The target is the ribosomal silencing factor RsfS from Cystobacterineae.

Target sequence: MGPAENPAAKALAHRIGNLLVDKKAQDVVILDVRGMTSYADYFVIASAETDRQVSAMAENVQVQLKTGDEPMRPIGTEGFETGQWVLLDYGEVVAHLFLTDLRAHYDLEGLWADASREKLA

Starting minibinder: MSKREKAREILKLLRKLVTEGRFPRNFPSSIDPELIKDLLAAAYRGDFEALQEILERNREYLEEKIGASNSETAREALSRLEELVEEGVR

This is the structural model for those sequences.
Amino acid sequence: MGPAENPAAKALAHRIGNLLVDKKAQDVVILDVRGMTSYADYFVIASAETDRQVSAMAENVQVQLKTGDEPMRPIGTEGFETGQWVLLDYGEVVAHLFLTDLRAHYDLEGLWADASREKLA
Amino acid sequence: MSKREKAREILKLLRKLVTEGRFPRNFPSSIDPELIKDLLAAAYRGDFEALQEILERNREYLEEKIGASNSETAREALSRLEELVEEGVR
């Protein structure tokens, strides 16, 4: 038995991923983690070379999601002050935005090697 | 606090542990990536017994790393992480 479908969360994950691509994020990946965690349905993972770029792309995601016909606010955000690892928690979708060297050092996405992946950039 | 909410808080606390010890002068003393990955994997599974066991096995190591960082934020994050994991086991 496969996990329940969640097309709204999948659409949100793609919207976040596309906003990150538009801001030139590196290695933008969507992971389908349904059935693998009690935490979320999708992770969006991306990186950038500088802390300023990490913070800027995270800010753009929040701004764009707040402006529109169905404004969305995160449940929580963490890490903007340092720009090393920013979390944008939208409930069923969580974005993880890293400095490139931190992403490589910890390789946190390797935890979901069995998850379905979609690379956007 | 639900399991899902506890997992969210655990992720935030692990992020703090990773980033608070990562100043240029502390680069060689970063927390072991395998330990962080083991904690995250257990959190994502909702396996609070595994989380507790991992933390107990690595308590002295974590205290050494956090002490080297001299970060009150990191020390508070570890303490809160231990509290949440203990609550999740009950």

Every structure and binding outcome here is a computed prediction, not a measurement.

The first variant is Leu11Ile, in the binder's first helix, where leucine touches the target's Tyr39, Trp85, Leu87 and His96. My read on the prediction: probably no real difference in affinity. Isoleucine keeps only the Tyr39 contact, suggesting that the others add little. The starting design remains the baseline.

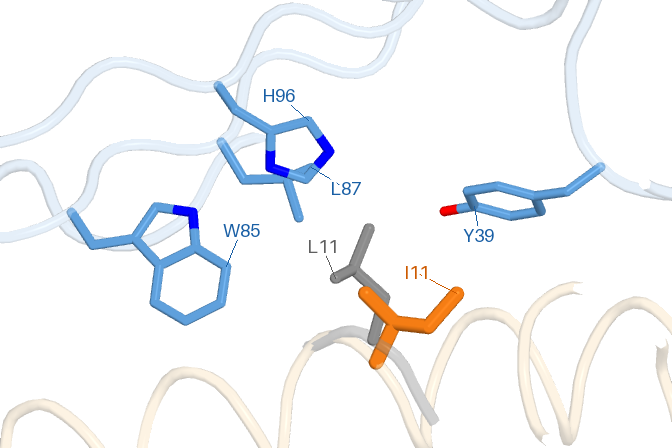
Leu11Ile, with the old side chain in gray, the new one in orange, and target Tyr39, Trp85, Leu87 and His96 in blue. Throughout, dashed lines are the polar contacts of just the one model drawn; the text follows the consensus of the predictions, so the two can differ.

Next is Arg15Ala + Leu40Met + Arg45Gln. Arg15 touches target Glu78, Trp85 and Leu87; in the second helix, Leu40 meets target Leu108 and Leu111, while Arg45 has no steady partner. This variant is predicted to engage the target more strongly and becomes the baseline. Ala15 and Met40 both touch Trp85, Met40 keeps Leu108, and Gln45 hydrogen-bonds to the target's Met36 backbone. Nonpolar neighbors may suit the tryptophan, though no single edit can take the credit.

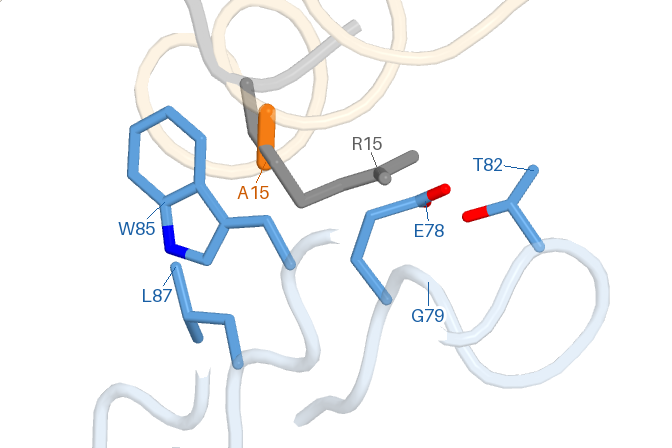
Arg15Ala beside target Glu78, Trp85 and Leu87.

Thr19Glu + Arg22Lys + Arg25Glu changes a threonine touching target Thr82 and Gln84, plus two loop arginines: Arg22 grazes Gln84, and Arg25 forms a salt bridge with target Asp101. The result is a weaker predicted binder. Glu25 has no steady partner, and Glu19 sits near the target's Glu78, so charge repulsion may contribute.

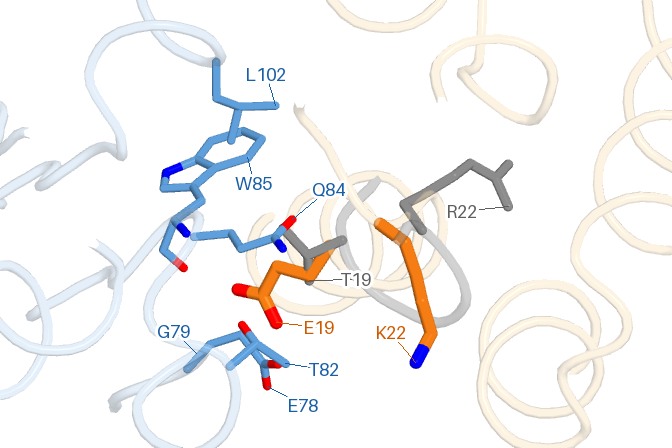
Thr19Glu + Arg22Lys near target Glu78, Thr82 and Gln84.

In Ala15Arg + Lys16Glu + Val18Leu, the old alanine touches target Trp85, the lysine Glu78, and the valine Trp85, Leu102 and Tyr106. The modelled complex binds far less tightly than the baseline. Glu16 loses Glu78 and Leu18 loses Leu102. Two larger side chains may crowd Trp85, with the charge reversal possibly adding to the cost.

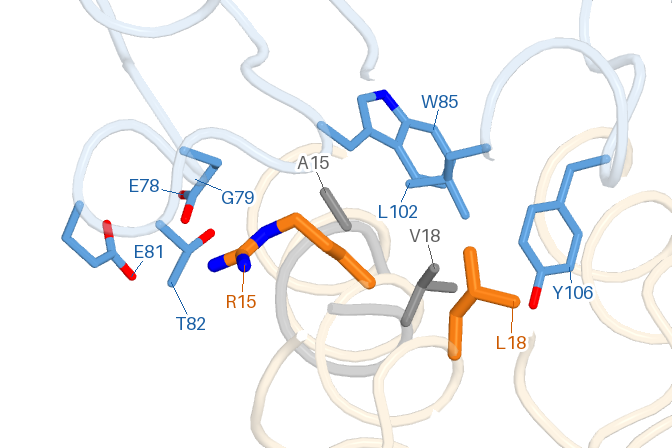
Ala15Arg + Val18Leu around target Trp85, Leu102 and Tyr106.

Ala7Met + Lys16Asp replaces an alanine against target Tyr39 and the lysine beside target Glu78. Here I read the prediction as probably no real change. Met7 keeps the tyrosine contact, while Asp16 has no steady partner. Either both edits matter little or their effects cancel.

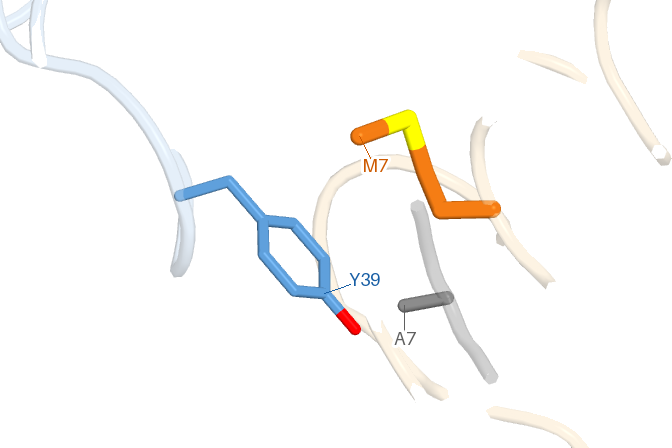
Ala7Met beside target Tyr39.

With Glu20Asp + Arg25His, the outgoing glutamate lies near target Glu81, and the arginine reaches target Glu49, Leu99 and Asp101. The variant is expected to engage the target less strongly. His25 touches Asp101 without a salt bridge, and the binder's Phe27 loses its contacts. A looser loop may outweigh any relief from repulsion at position 20.

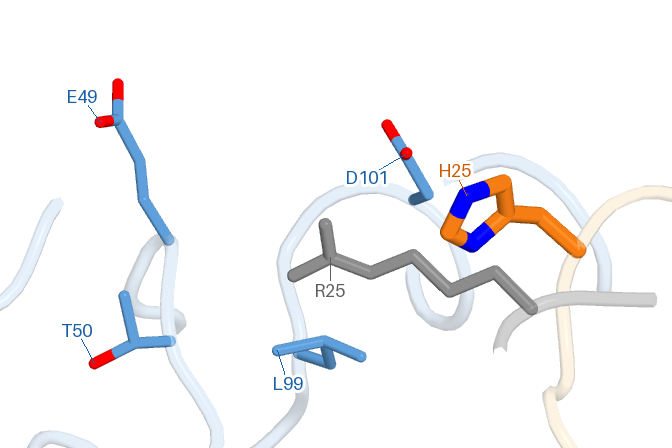
Arg25His with target Glu49, Leu99 and Asp101.

Lys16His alone changes the lysine resting against target Glu78. It makes a weaker predicted binder than the baseline. Histidine hydrogen-bonds to Glu78, but the binder's Arg25 loses its bonds to target Glu49 and Asp101. Lost positive charge is an uncertain explanation, since aspartate was tolerated here alongside Ala7Met.

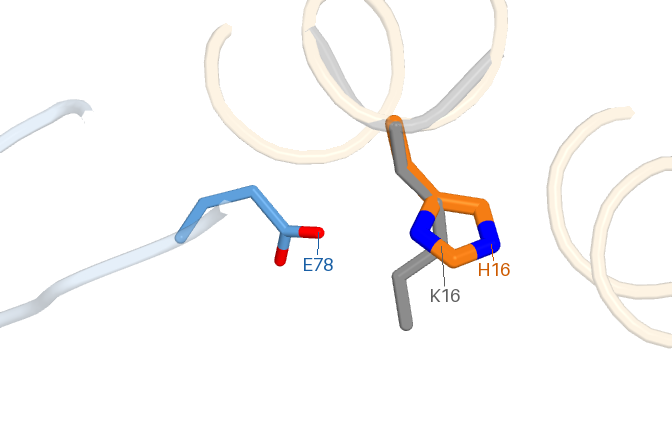
Lys16His next to target Glu78.

Lys37Tyr + Tyr44Thr + Gly46Arg edits the second helix and the following loop. Lys37 touches target Leu108 and Leu111, Tyr44 nestles among target Tyr39, Phe43 and Trp112 while hydrogen-bonding to His96, and Gly46 grazes Tyr39. The computed complex binds far less tightly. Thr44 loses Phe43 and His96, Tyr37 shifts toward target Gly110, and Arg46 bonds to target Ser38. Removing the ring from an aromatic pocket is a plausible cause, though it is not tested alone.

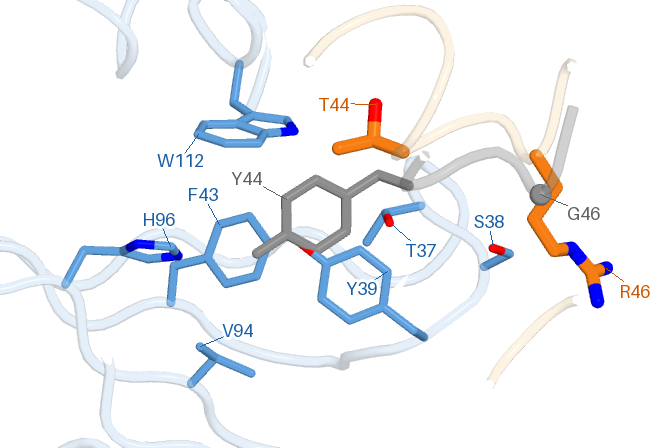
Tyr44Thr + Gly46Arg among target Ser38, Tyr39, Phe43, His96 and Trp112.

Val18Tyr + Arg22Asp + Lys37Met replaces the valine against target Trp85, Leu102 and Tyr106, the arginine near Gln84, and the lysine on Leu108 and Leu111. My read: a large predicted loss in affinity. No reliable bound arrangement emerges, so contacts cannot explain it, although tyrosine may be too big for the valine's space.

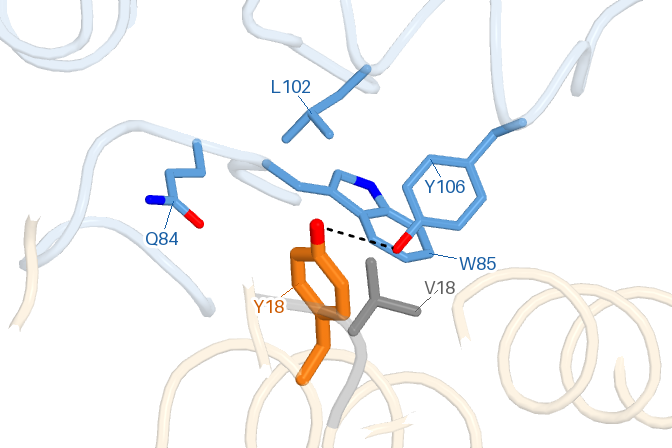
Val18Tyr with target Gln84, Trp85, Leu102 and Tyr106.

Lys37Arg changes only that lysine on target Leu108 and Leu111. The variant is predicted to engage about as strongly as the baseline and is not kept. Arginine gives up Leu108 for a hydrogen bond to the target's Tyr106 backbone, apparently an even trade.

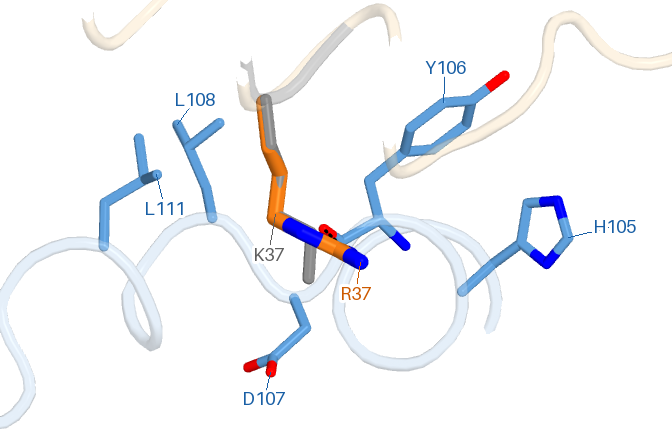
Lys37Arg near target Tyr106, Leu108 and Leu111.

In Leu11Tyr + Phe27Met, the leucine only brushes target Leu87, while the loop phenylalanine lies against target Asp101, Leu102 and His105. This is a weaker binder in the prediction. Tyr11 makes only glancing contacts, Met27 has no steady ones, and the binder's Arg25 and Ser30 lose polar bonds. Either a poorly fitting tyrosine or a disturbed loop could be responsible.

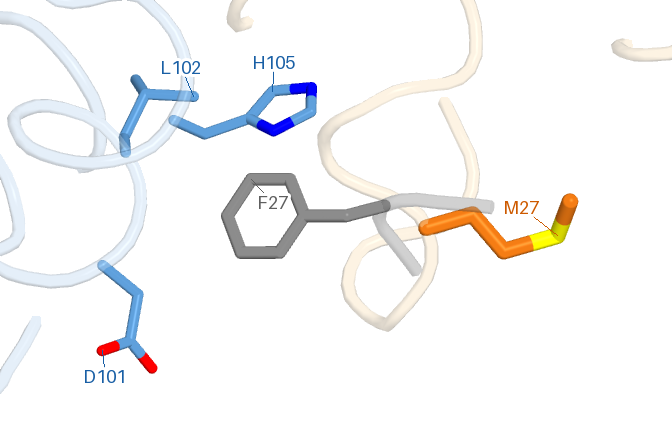
Phe27Met beside target Asp101, Leu102 and His105.

Ala7Ile enlarges the alanine that touches target Tyr39. The complex is predicted to bind more tightly, making this the new baseline. Isoleucine meets the same ring, and its branched nonpolar shape may cover it better. The gain comes even though the binder's Arg25 and Phe27 lose some contacts, so those appear dispensable.

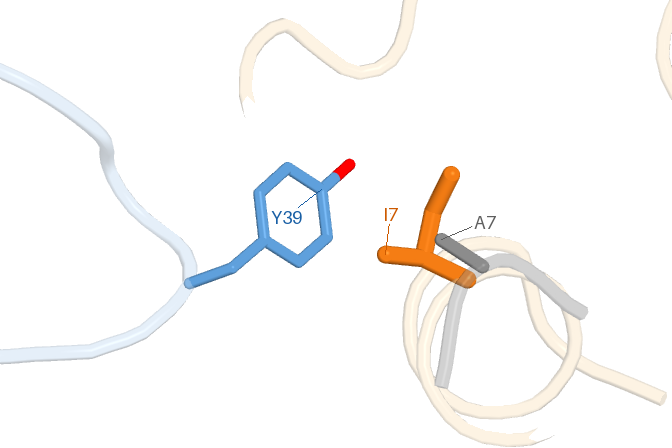
Ala7Ile against target Tyr39.

Lys12Phe + Lys16Arg replaces two lysines that touch target Glu78, the second through a salt bridge. I read this prediction as a probable gain in affinity, and both edits join the baseline. Phe12 spreads across target Gly76, Thr77, Glu78 and Leu87, while Arg16 preserves the bridge. Binder Arg4 also takes over from Arg8 in pairing with target Asp89. The ring's broad coverage of the strands may explain the gain, but neither edit is isolated.

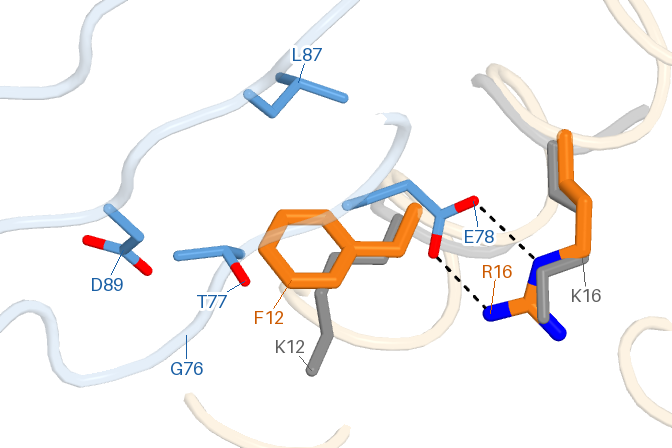
Lys12Phe + Lys16Arg with target Gly76, Thr77, Glu78 and Leu87.

Leu11Ile returns on this baseline, where the leucine touches only target Tyr39. The variant is expected to engage about as strongly and is not kept. Isoleucine holds the same contact, again suggesting that either side chain serves.

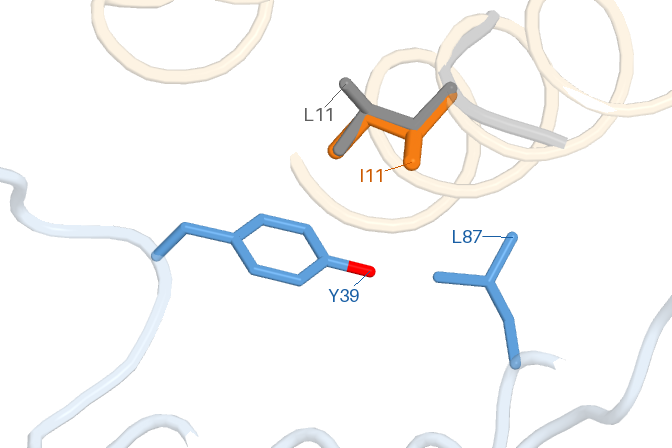
Leu11Ile near target Tyr39 and Leu87.

Lys37Arg also returns, with the lysine now touching target Leu111 and forming a salt bridge with Asp107. It is modelled as an equally effective binder, so the baseline stands. Arginine loses the bridge but reaches the target's Leu108 and Tyr106 backbone, which may compensate.

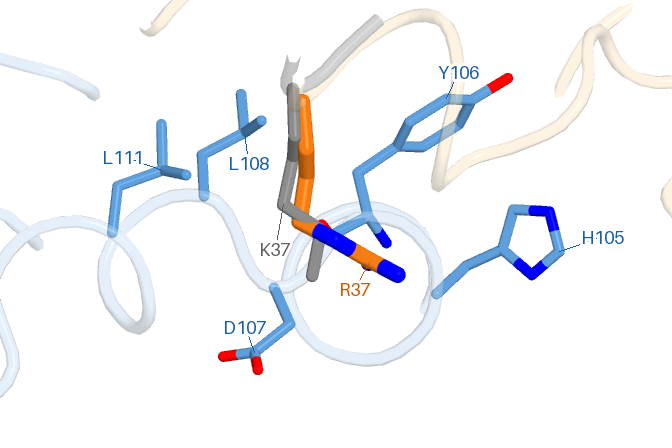
Lys37Arg beside target Tyr106, Asp107, Leu108 and Leu111.

Ile31Pro + Lys37Arg pairs that edit with one in the loop, where the Ile31 backbone hydrogen-bonds to target Tyr106. The predicted complex binds about as tightly as the baseline, and neither edit is kept. Arg37 makes the same trade as before, and Pro31 retains the bond, presumably because it needs only the backbone carbonyl.

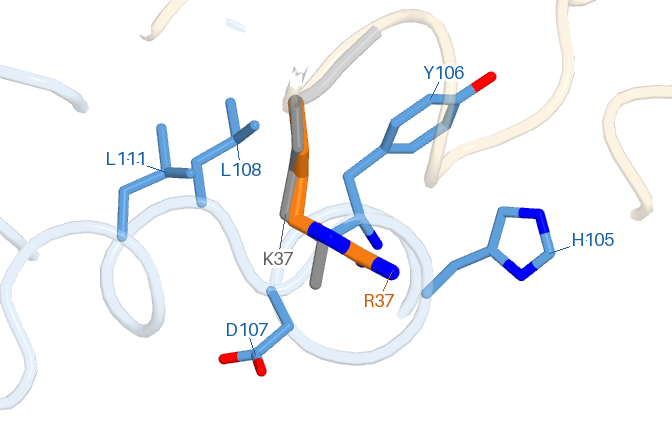
Lys37Arg with target His105, Tyr106, Asp107, Leu108 and Leu111.

The best design overall carries Ala7Ile + Lys12Phe + Arg15Ala + Lys16Arg + Leu40Met + Arg45Gln. It is predicted to bind far better than the starting design, with a confidently modelled interface.

Final sequence: MSKREKIREILFLLARLVTEGRFPRNFPSSIDPELIKDLMAAAYQGDFEALQEILERNREYLEEKIGASNSETAREALSRLEELVEEGVR

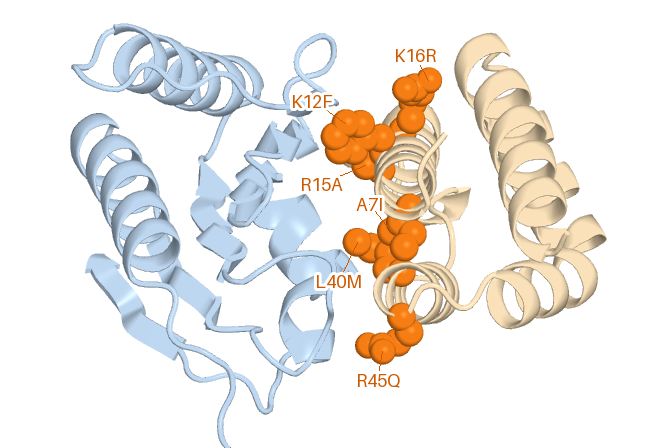
The final complex, with the target in pale blue, the binder in pale orange, and side chains that differ from the start as orange spheres.

Against RsfS, the predictions favor nonpolar side chains sized to their sites. On the binder's first helix, that means isoleucine at 7 and leucine or isoleucine at 11 against target Tyr39, phenylalanine at 12 across the strands, and compact residues at 15 and 18 beside target Trp85. On the second helix, they favor methionine at 40 between target Trp85 and Leu108, and tyrosine at 44 in the aromatic pocket. Polar contacts surround this core: binder Arg4 and Arg16 pair with target Asp89 and Glu78, binder Ser30 and Gln45 bond to target His105 and Met36, and position 37 takes lysine or arginine.

The predictions argue against histidine at 16. With less certainty, because these edits came in groups, they also disfavor bulk at 15 and 18, a small residue at 44, and glutamate at 19 or 25 near the target's acidic side chains.